# Mutations in a minibinder modelled against an AraC-type domain

Target, the arabinose-binding/dimerisation domain of a bacterial AraC-type protein: MAETQNDPLLPGYSFNAHLVTGLTPIEAQGYLDFFIDRPLGMKGYILNLTIRGEGVINNHGEQFVCRPGDMLLFPPGEIHHYGRHPDASEWYHQWVYFRPRAYWHEWLNWPTIFAQTGFFRPDEQWQARFGELFGQIVDAGQGRGAIPNCWR

Starting minibinder: MIRLTPEEVARIARELGFPSPQDLEIYLARRGINVSGPGVASNSPERLEAFDRLLDLAAAVREGRPPR

The two are predicted to dock like this:
Amino acid sequence: MAETQNDPLLPGYSFNAHLVTGLTPIEAQGYLDFFIDRPLGMKGYILNLTIRGEGVINNHGEQFVCRPGDMLLFPPGEIHHYGRHPDASEWYHQWVYFRPRAYWHEWLNWPTIFAQTGFFRPDEQWQARFGELFGQIVDAGQGRGAIPNCWR
Amino acid sequence: MIRLTPEEVARIARELGFPSPQDLEIYLARRGINVSGPGVASNSPERLEAFDRLLDLAAAVREGRPPR
């Protein structure tokens, strides 16, 4: 009985539970101003999109600053060390935690910035389209290209 | 489904030693508990389809081909 359903989102019912999504609207010194440190990564993928402000990604002495329109893809086991850039007043980013379907694997081989962290910044002509799609993923009941959910 | 305010999620994450509010949200969602305010929903066909389209569009743009 291989892997019949250890997914807590869950075996035995409809299995549209492949995605966990959210918006993290970090304000400097706000309630959400955590610096994430996952030295062993996670078991699934994280894909994020920066929509406001700046984030900083650190890994083994390498540093990358992500800005609005940047997408980062963290495969399973990749080190996570990131948070709001210290010089930015905010970092708003949408994110998806997921386990891939088989046919997605060819789409998940992104060029990397360092280690296995994938990076993609679409050309300006595509940025509105990516923002709309990502908004639909995060704001499912309201995901008609709507404004990103804001906890404020 | 149990709803928590963003402030409650952040407070609980700090108190329980989660690396971030995101980690707590993922932990609870994997156990069937949605914890964000408005806009957090269970997975839906529309959300999955939007994600599928996002992945295809990223590949298409990188490859210089039309999206599906």

In the starting complex, binder helix 3 lay along a hydrophobic surface that included target Trp104, Trp107, Phe120, Phe130 and Ile137. Helices 1 and 2 covered a second patch around target Tyr31, Phe34, Arg38 and Trp95. All structures and binding effects described here are computed predictions, not experimental results. Each step was compared with the baseline, the best design up to that point.

## Helix 3, the termini and helix 1

In the first step, R68Q was predicted to be neutral. Binder Arg68 had only grazed target Trp107 and glutamine made no lasting contact, so this terminal residue probably contributed little.

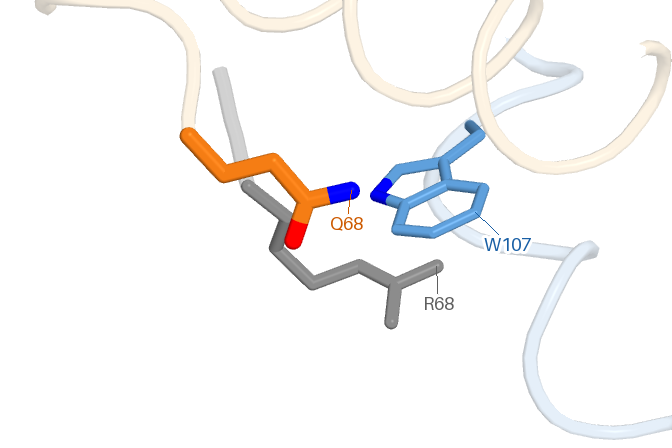
R68Q near target Trp107, with the old side chain gray, the new one orange and target residues blue. The close-ups each come from a single predicted structure, whose polar contacts are dashed; the description keeps to bonds found in a majority of the models.

R53I with L57M was predicted to be strongly deleterious. Binder Arg53 had rested against target Leu133, and Leu57 against target Trp126, Arg129 and Phe130. The variant could not be placed reliably, leaving the cause unresolved.

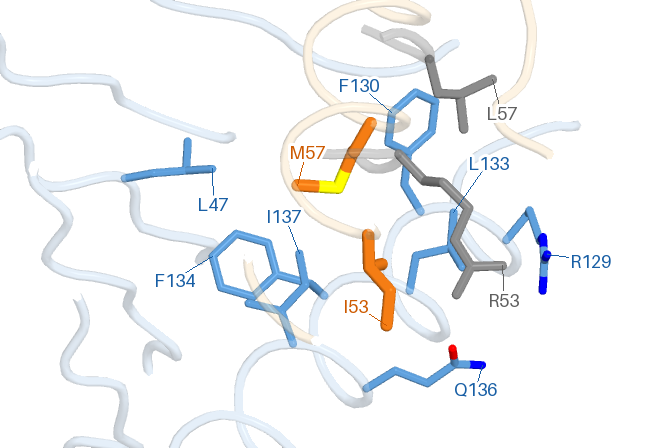
R53I and L57M with target Arg129, Phe130, Leu133 and Ile137.

The predicted effect of A10W was neutral. Tryptophan kept the alanine's contact with target Tyr31 and reached Phe34, but the binder shifted and its Pro21 left Phe34, perhaps offsetting the gain.

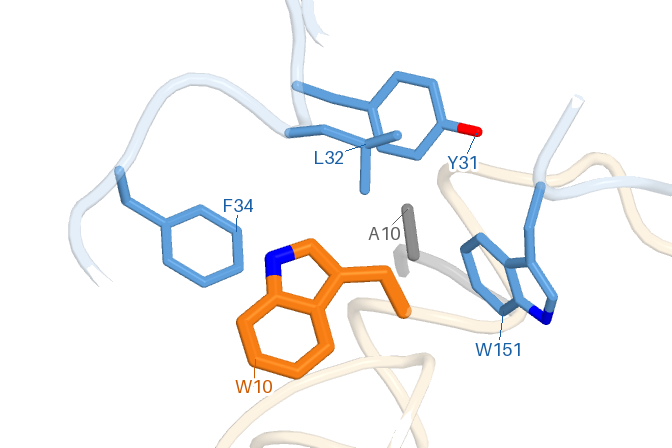
A10W with target Tyr31, Leu32, Phe34 and Trp151.

F51L was predicted to be beneficial and entered the baseline. Leucine gave up the phenylalanine's contacts with target Leu19 and Leu47 while retaining Val96, Phe98, Trp104 and Ile137. Binder Ala50 now reached target Ile137, and binder Ser42 formed a backbone hydrogen bond with target His18. The smaller hydrophobic side chain may have let the binder seat more comfortably.

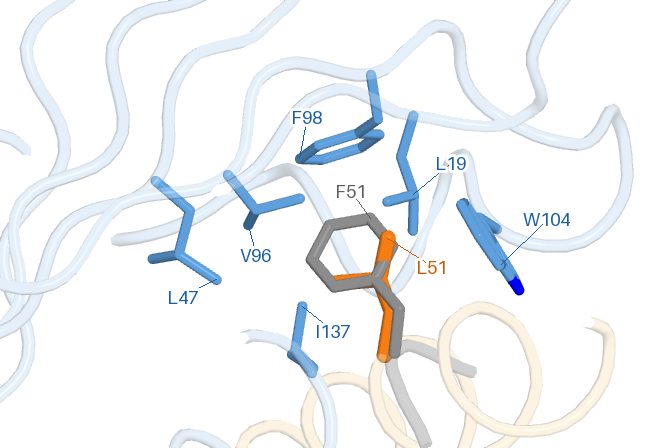
F51L among target Leu19, Leu47, Val96, Phe98, Trp104 and Ile137.

Together, E25D, R47Q and L55D were predicted to be strongly deleterious. The binder adopted a different pose, with position 25 still making no stable contact. Binder Arg47 had hydrogen-bonded to the backbone of target Ile137 and Val138, whereas glutamine bonded to that of Leu19. Binder Leu55 had nestled against target Trp104, Trp107 and Leu108, but aspartate met only Tyr103. Placing a charge on that nonpolar surface was plausibly costly, although no mutation was isolated.

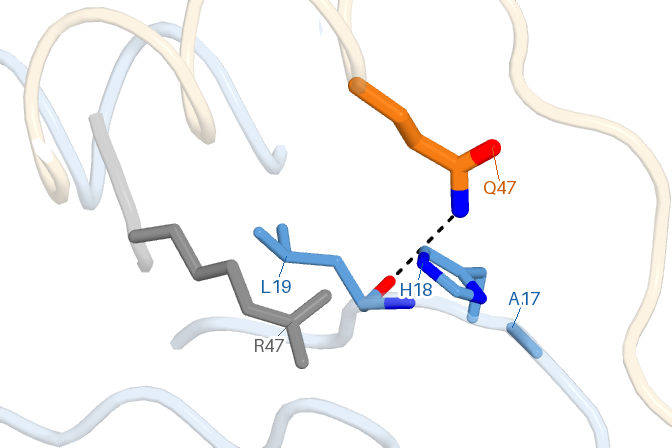
R47Q near target Ala17, His18 and Leu19, with the old binder superimposed on the new pose.

## The central loop and strand, and the flanking helices

G37A was predicted to be deleterious. Binder Gly37 had no persistent target contact and alanine merely brushed target Trp151. The contacts offered little explanation, though losing glycine's flexibility may have strained the loop.

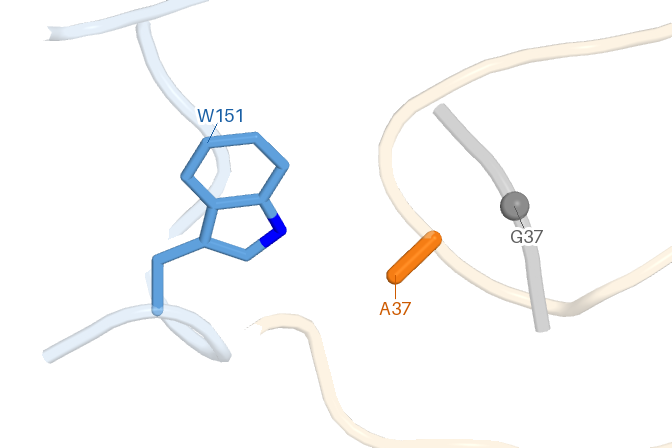
G37A near target Trp151, with the old binder overlaid on the new pose.

The next step, E25L with S36Y, was predicted to be neutral. Neither original residue had engaged the target steadily. Binder Leu25 reached target Trp95 and binder Tyr36 skimmed target Pro148 in a shifted pose, but the added nonpolar surface brought no net advantage.

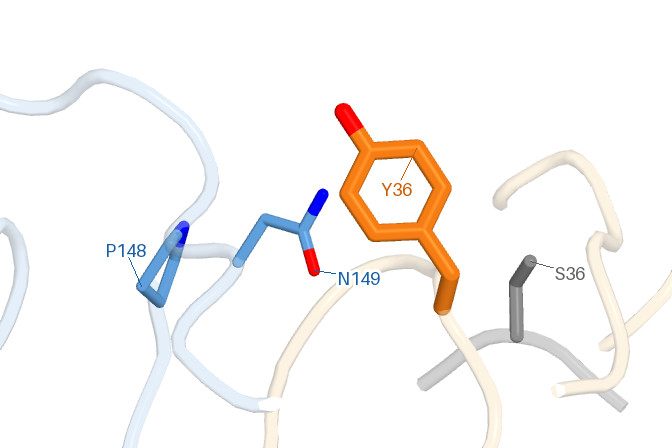
S36Y near target Pro148 and Asn149, with the old binder superimposed on the new pose.

A strongly deleterious effect was predicted for L51I, L54K and R62E combined. Binder Leu51 had occupied the pocket by target Phe98, Leu54 had lain against target Phe130, Leu133 and Phe134, and Arg62 had bonded to the backbone of target Asn109. No dependable arrangement emerged for the variant. Lysine facing hydrophobic residues was a likely liability, but the altered branching at 51 and charge reversal at 62 could also have mattered.

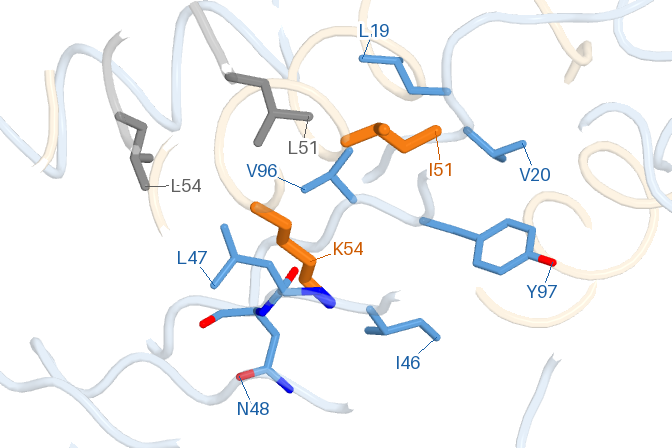
L51I and L54K near target Leu19, Leu47 and Val96, with the variant placed on the earlier design's pose.

E7Y with A41I was predicted to be deleterious. Binder Tyr7 touched target Tyr31, as glutamate had, while position 41 exchanged target Pro8 for Phe15 and Val20. Isoleucine may have crowded the strand, but the contacts did not establish this.

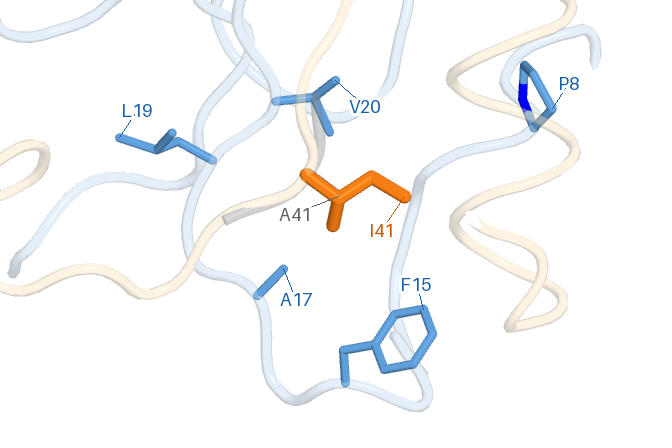
A41I with target Pro8, Phe15 and Val20.

On its own, R62Y was predicted to be deleterious. Binder Arg62 had combined its hydrogen bond to the target Asn109 backbone with contacts to Trp110, Pro111 and Phe120. Tyrosine retained only Pro111, suggesting that a rigid ring could not replace a long, flexible chain ending in hydrogen-bond donors.

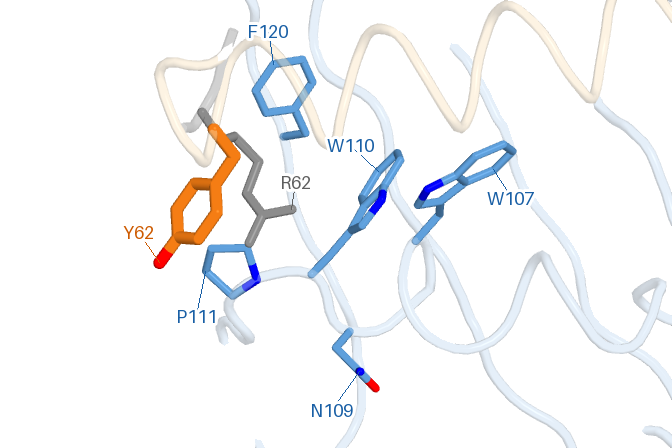
R62Y with target Asn109, Trp110, Pro111 and Phe120.

For E25Q, the prediction was neutral. Neither side chain held a target contact, so the charge at binder position 25 appeared unimportant.

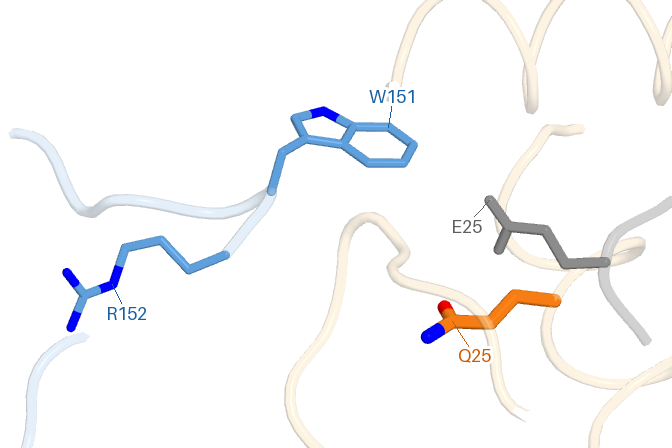
E25Q near target Trp151 and Arg152.

G37A paired with P38L was predicted to be beneficial, and both joined the baseline. Binder position 37 made no stable contact. Binder Pro38 had only brushed target Arg152, whereas leucine lay against target Leu32 and formed a backbone hydrogen bond with target Leu23. Unlike proline, leucine has a backbone NH, which may have helped extend the pairing with the target strand. Since G37A alone had been unfavorable, the gain probably came from P38L or from the two acting jointly.

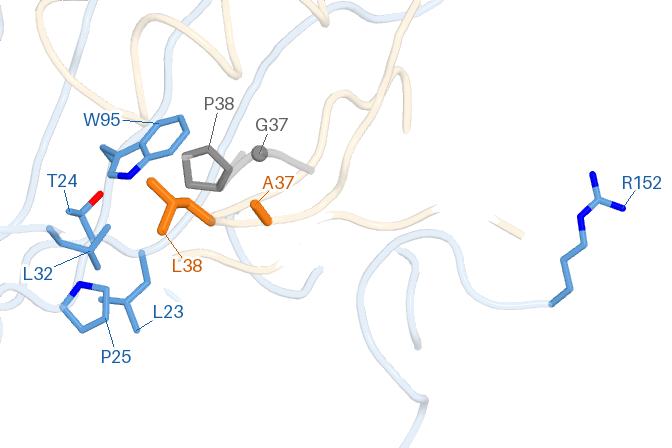
G37A and P38L with target Leu23, Leu32, Trp95 and Arg152.

R3E with S42V was predicted to be strongly deleterious. Binder position 3 stayed out of contact. Binder Ser42 had formed backbone hydrogen bonds with target His18 and Leu19, while valine only touched Ala17. The backbone bonds to target Thr21 and Leu19 passed to binder Ala41 and Asn43, suggesting that the strand had slipped by one residue. Neither mutation could be singled out.

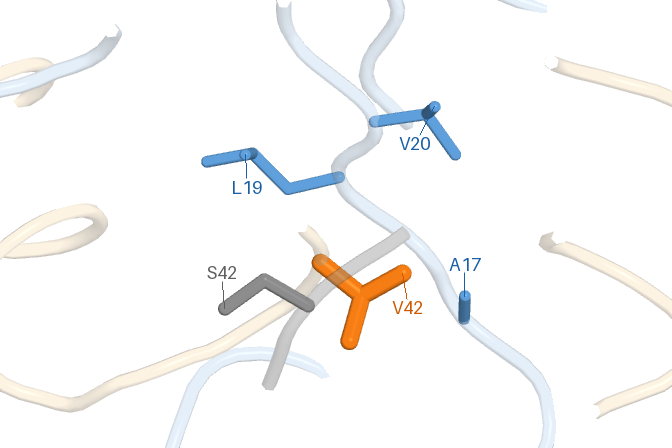
S42V beside target Ala17, Leu19 and Val20.

## Side chains across the two patches and the strand

N43F with L55W was predicted to be deleterious. Phenylalanine lost the hydrogen bond from binder Asn43 to the target Asn16 backbone. Tryptophan kept the contacts of binder Leu55 and added target Leu47, Phe98 and Trp110, but binder Ser42 and Arg47 lost backbone bonds to target His18 and Val138, respectively. The extra bulk of either ring may have disturbed the fit.

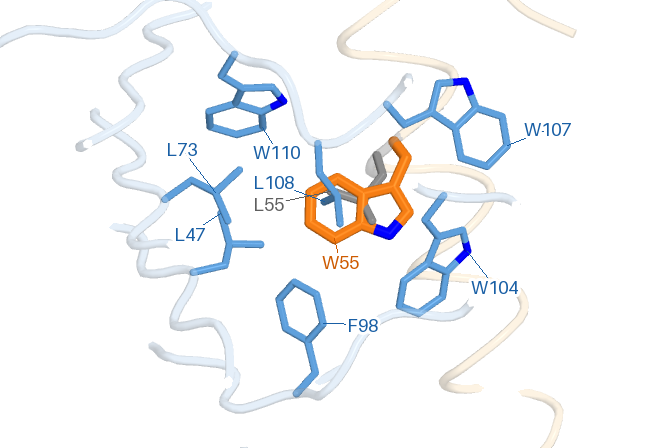
L55W among target Leu47, Phe98, Trp104, Trp107, Leu108 and Trp110.

E7T was predicted to be neutral. Threonine made only marginal contact with target Tyr31, against which binder Glu7 had rested, implying that this interaction was dispensable.

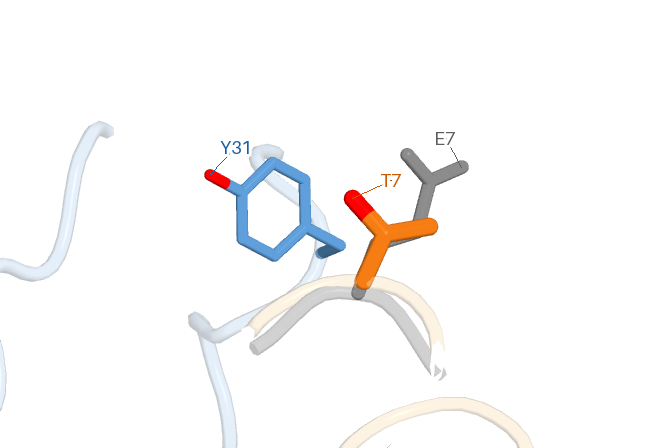
E7T beside target Tyr31.

The combination of P19R, L38F and S42V was predicted to be deleterious. Binder position 19 traded contact with target Arg38 for a salt bridge to Asp37, and binder Ser20 lost its hydrogen bond to that arginine. Binder Phe38 kept the leucine's contact with target Leu32 but lost the backbone bond to Leu23. Binder Val42 preserved the pairing with target His18 and Leu19 this time, so valine did not necessarily displace the strand. The lost hydrogen bonds may have outweighed the salt bridge.

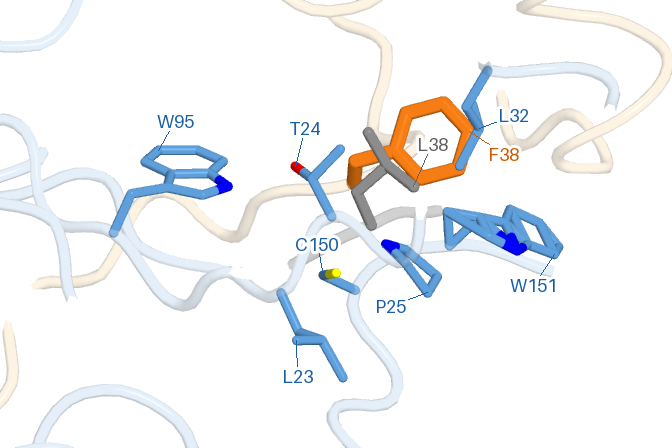
L38F with target Leu23, Leu32 and Trp95.

A neutral effect was predicted for S36A, consistent with neither serine nor alanine engaging the target from this binder loop position.

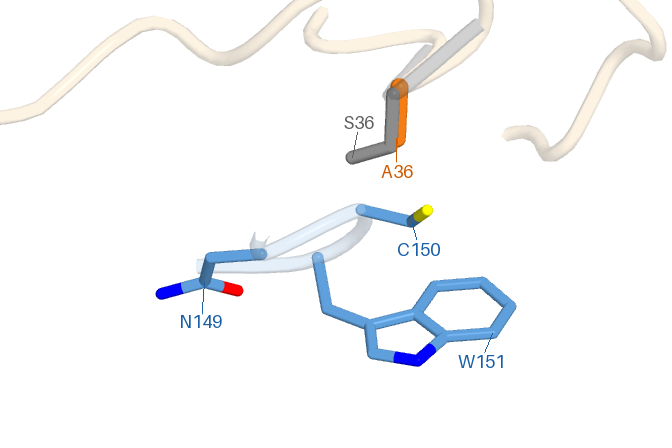
S36A near target Asn149, Cys150 and Trp151.

V9L, R30Q and L57A together were predicted to be beneficial and were retained. Binder position 9 remained out of contact. Binder Arg30 had formed a salt bridge with target Asp7 and touched target Leu9, whereas glutamine hydrogen-bonded to target Tyr97. Binder Ala57 gave up target Trp126 and Arg129 but kept Phe130, while binder Leu54, Val61 and Pro66 gained target Ile137, Phe130 and Trp126, respectively. The smaller residue may have let helix 3 settle closer, although the mutations were not tested separately.

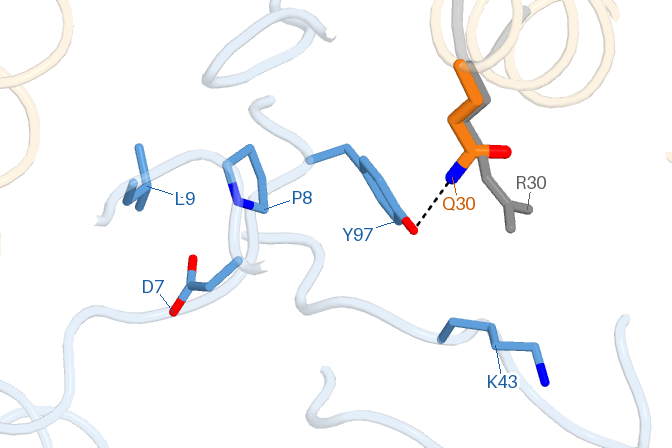
R30Q with target Asp7, Leu9 and Tyr97.

## The interface as a whole

The best design carried V9L, R30Q, G37A, P38L, F51L and L57A. Its interface was modelled with confidence, and its predicted binding was far better than that of the starting design.

Final sequence: MIRLTPEELARIARELGFPSPQDLEIYLAQRGINVSALGVASNSPERLEALDRLLDAAAAVREGRPPR

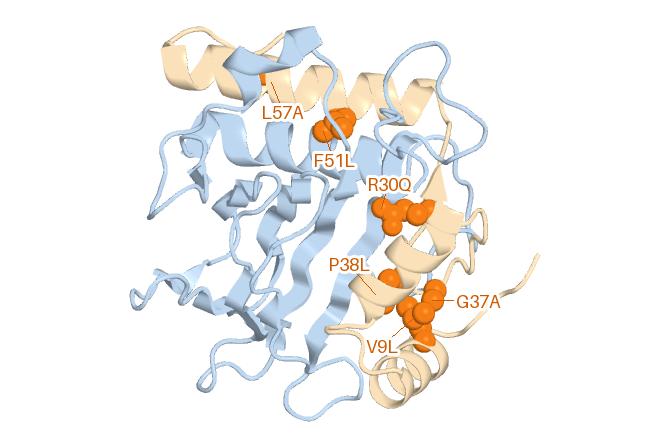
The final complex, with the target pale blue, the binder pale orange and side chains that differ from the start as orange spheres.

The predictions favored moderately sized hydrophobic residues on binder helix 3: leucine at 51, 54 and 55 against target Phe98, Trp104, Trp107 and Ile137, with Ala57, Ala58 and Val61 over target Phe130. Binder Arg47 and Arg62 flanked this core and bonded to the target backbone, and binder Asp52 bonded to target Tyr103 and Trp104.

The models also favored backbone pairing of binder Leu38, Val40 and Ser42 with the target strand from His18 to Leu23. On the second patch, the best design offered Ser20, Gln22 and Asp23 to target Arg38, Ile26 and Gln30 to target Tyr97, and Pro21 to target Leu32 and Phe34. Binder positions 10, 25, 36 and 68 tolerated the substitutions tried, as did position 7 with threonine.

The predictions argued against charges at binder positions 54 and 55, aromatic rings at 38, 51, 55 and 62, and changes that disrupt the strand pairing, although only F51L and R62Y tested these preferences individually. Fit and backbone hydrogen bonding appeared to matter more than added bulk.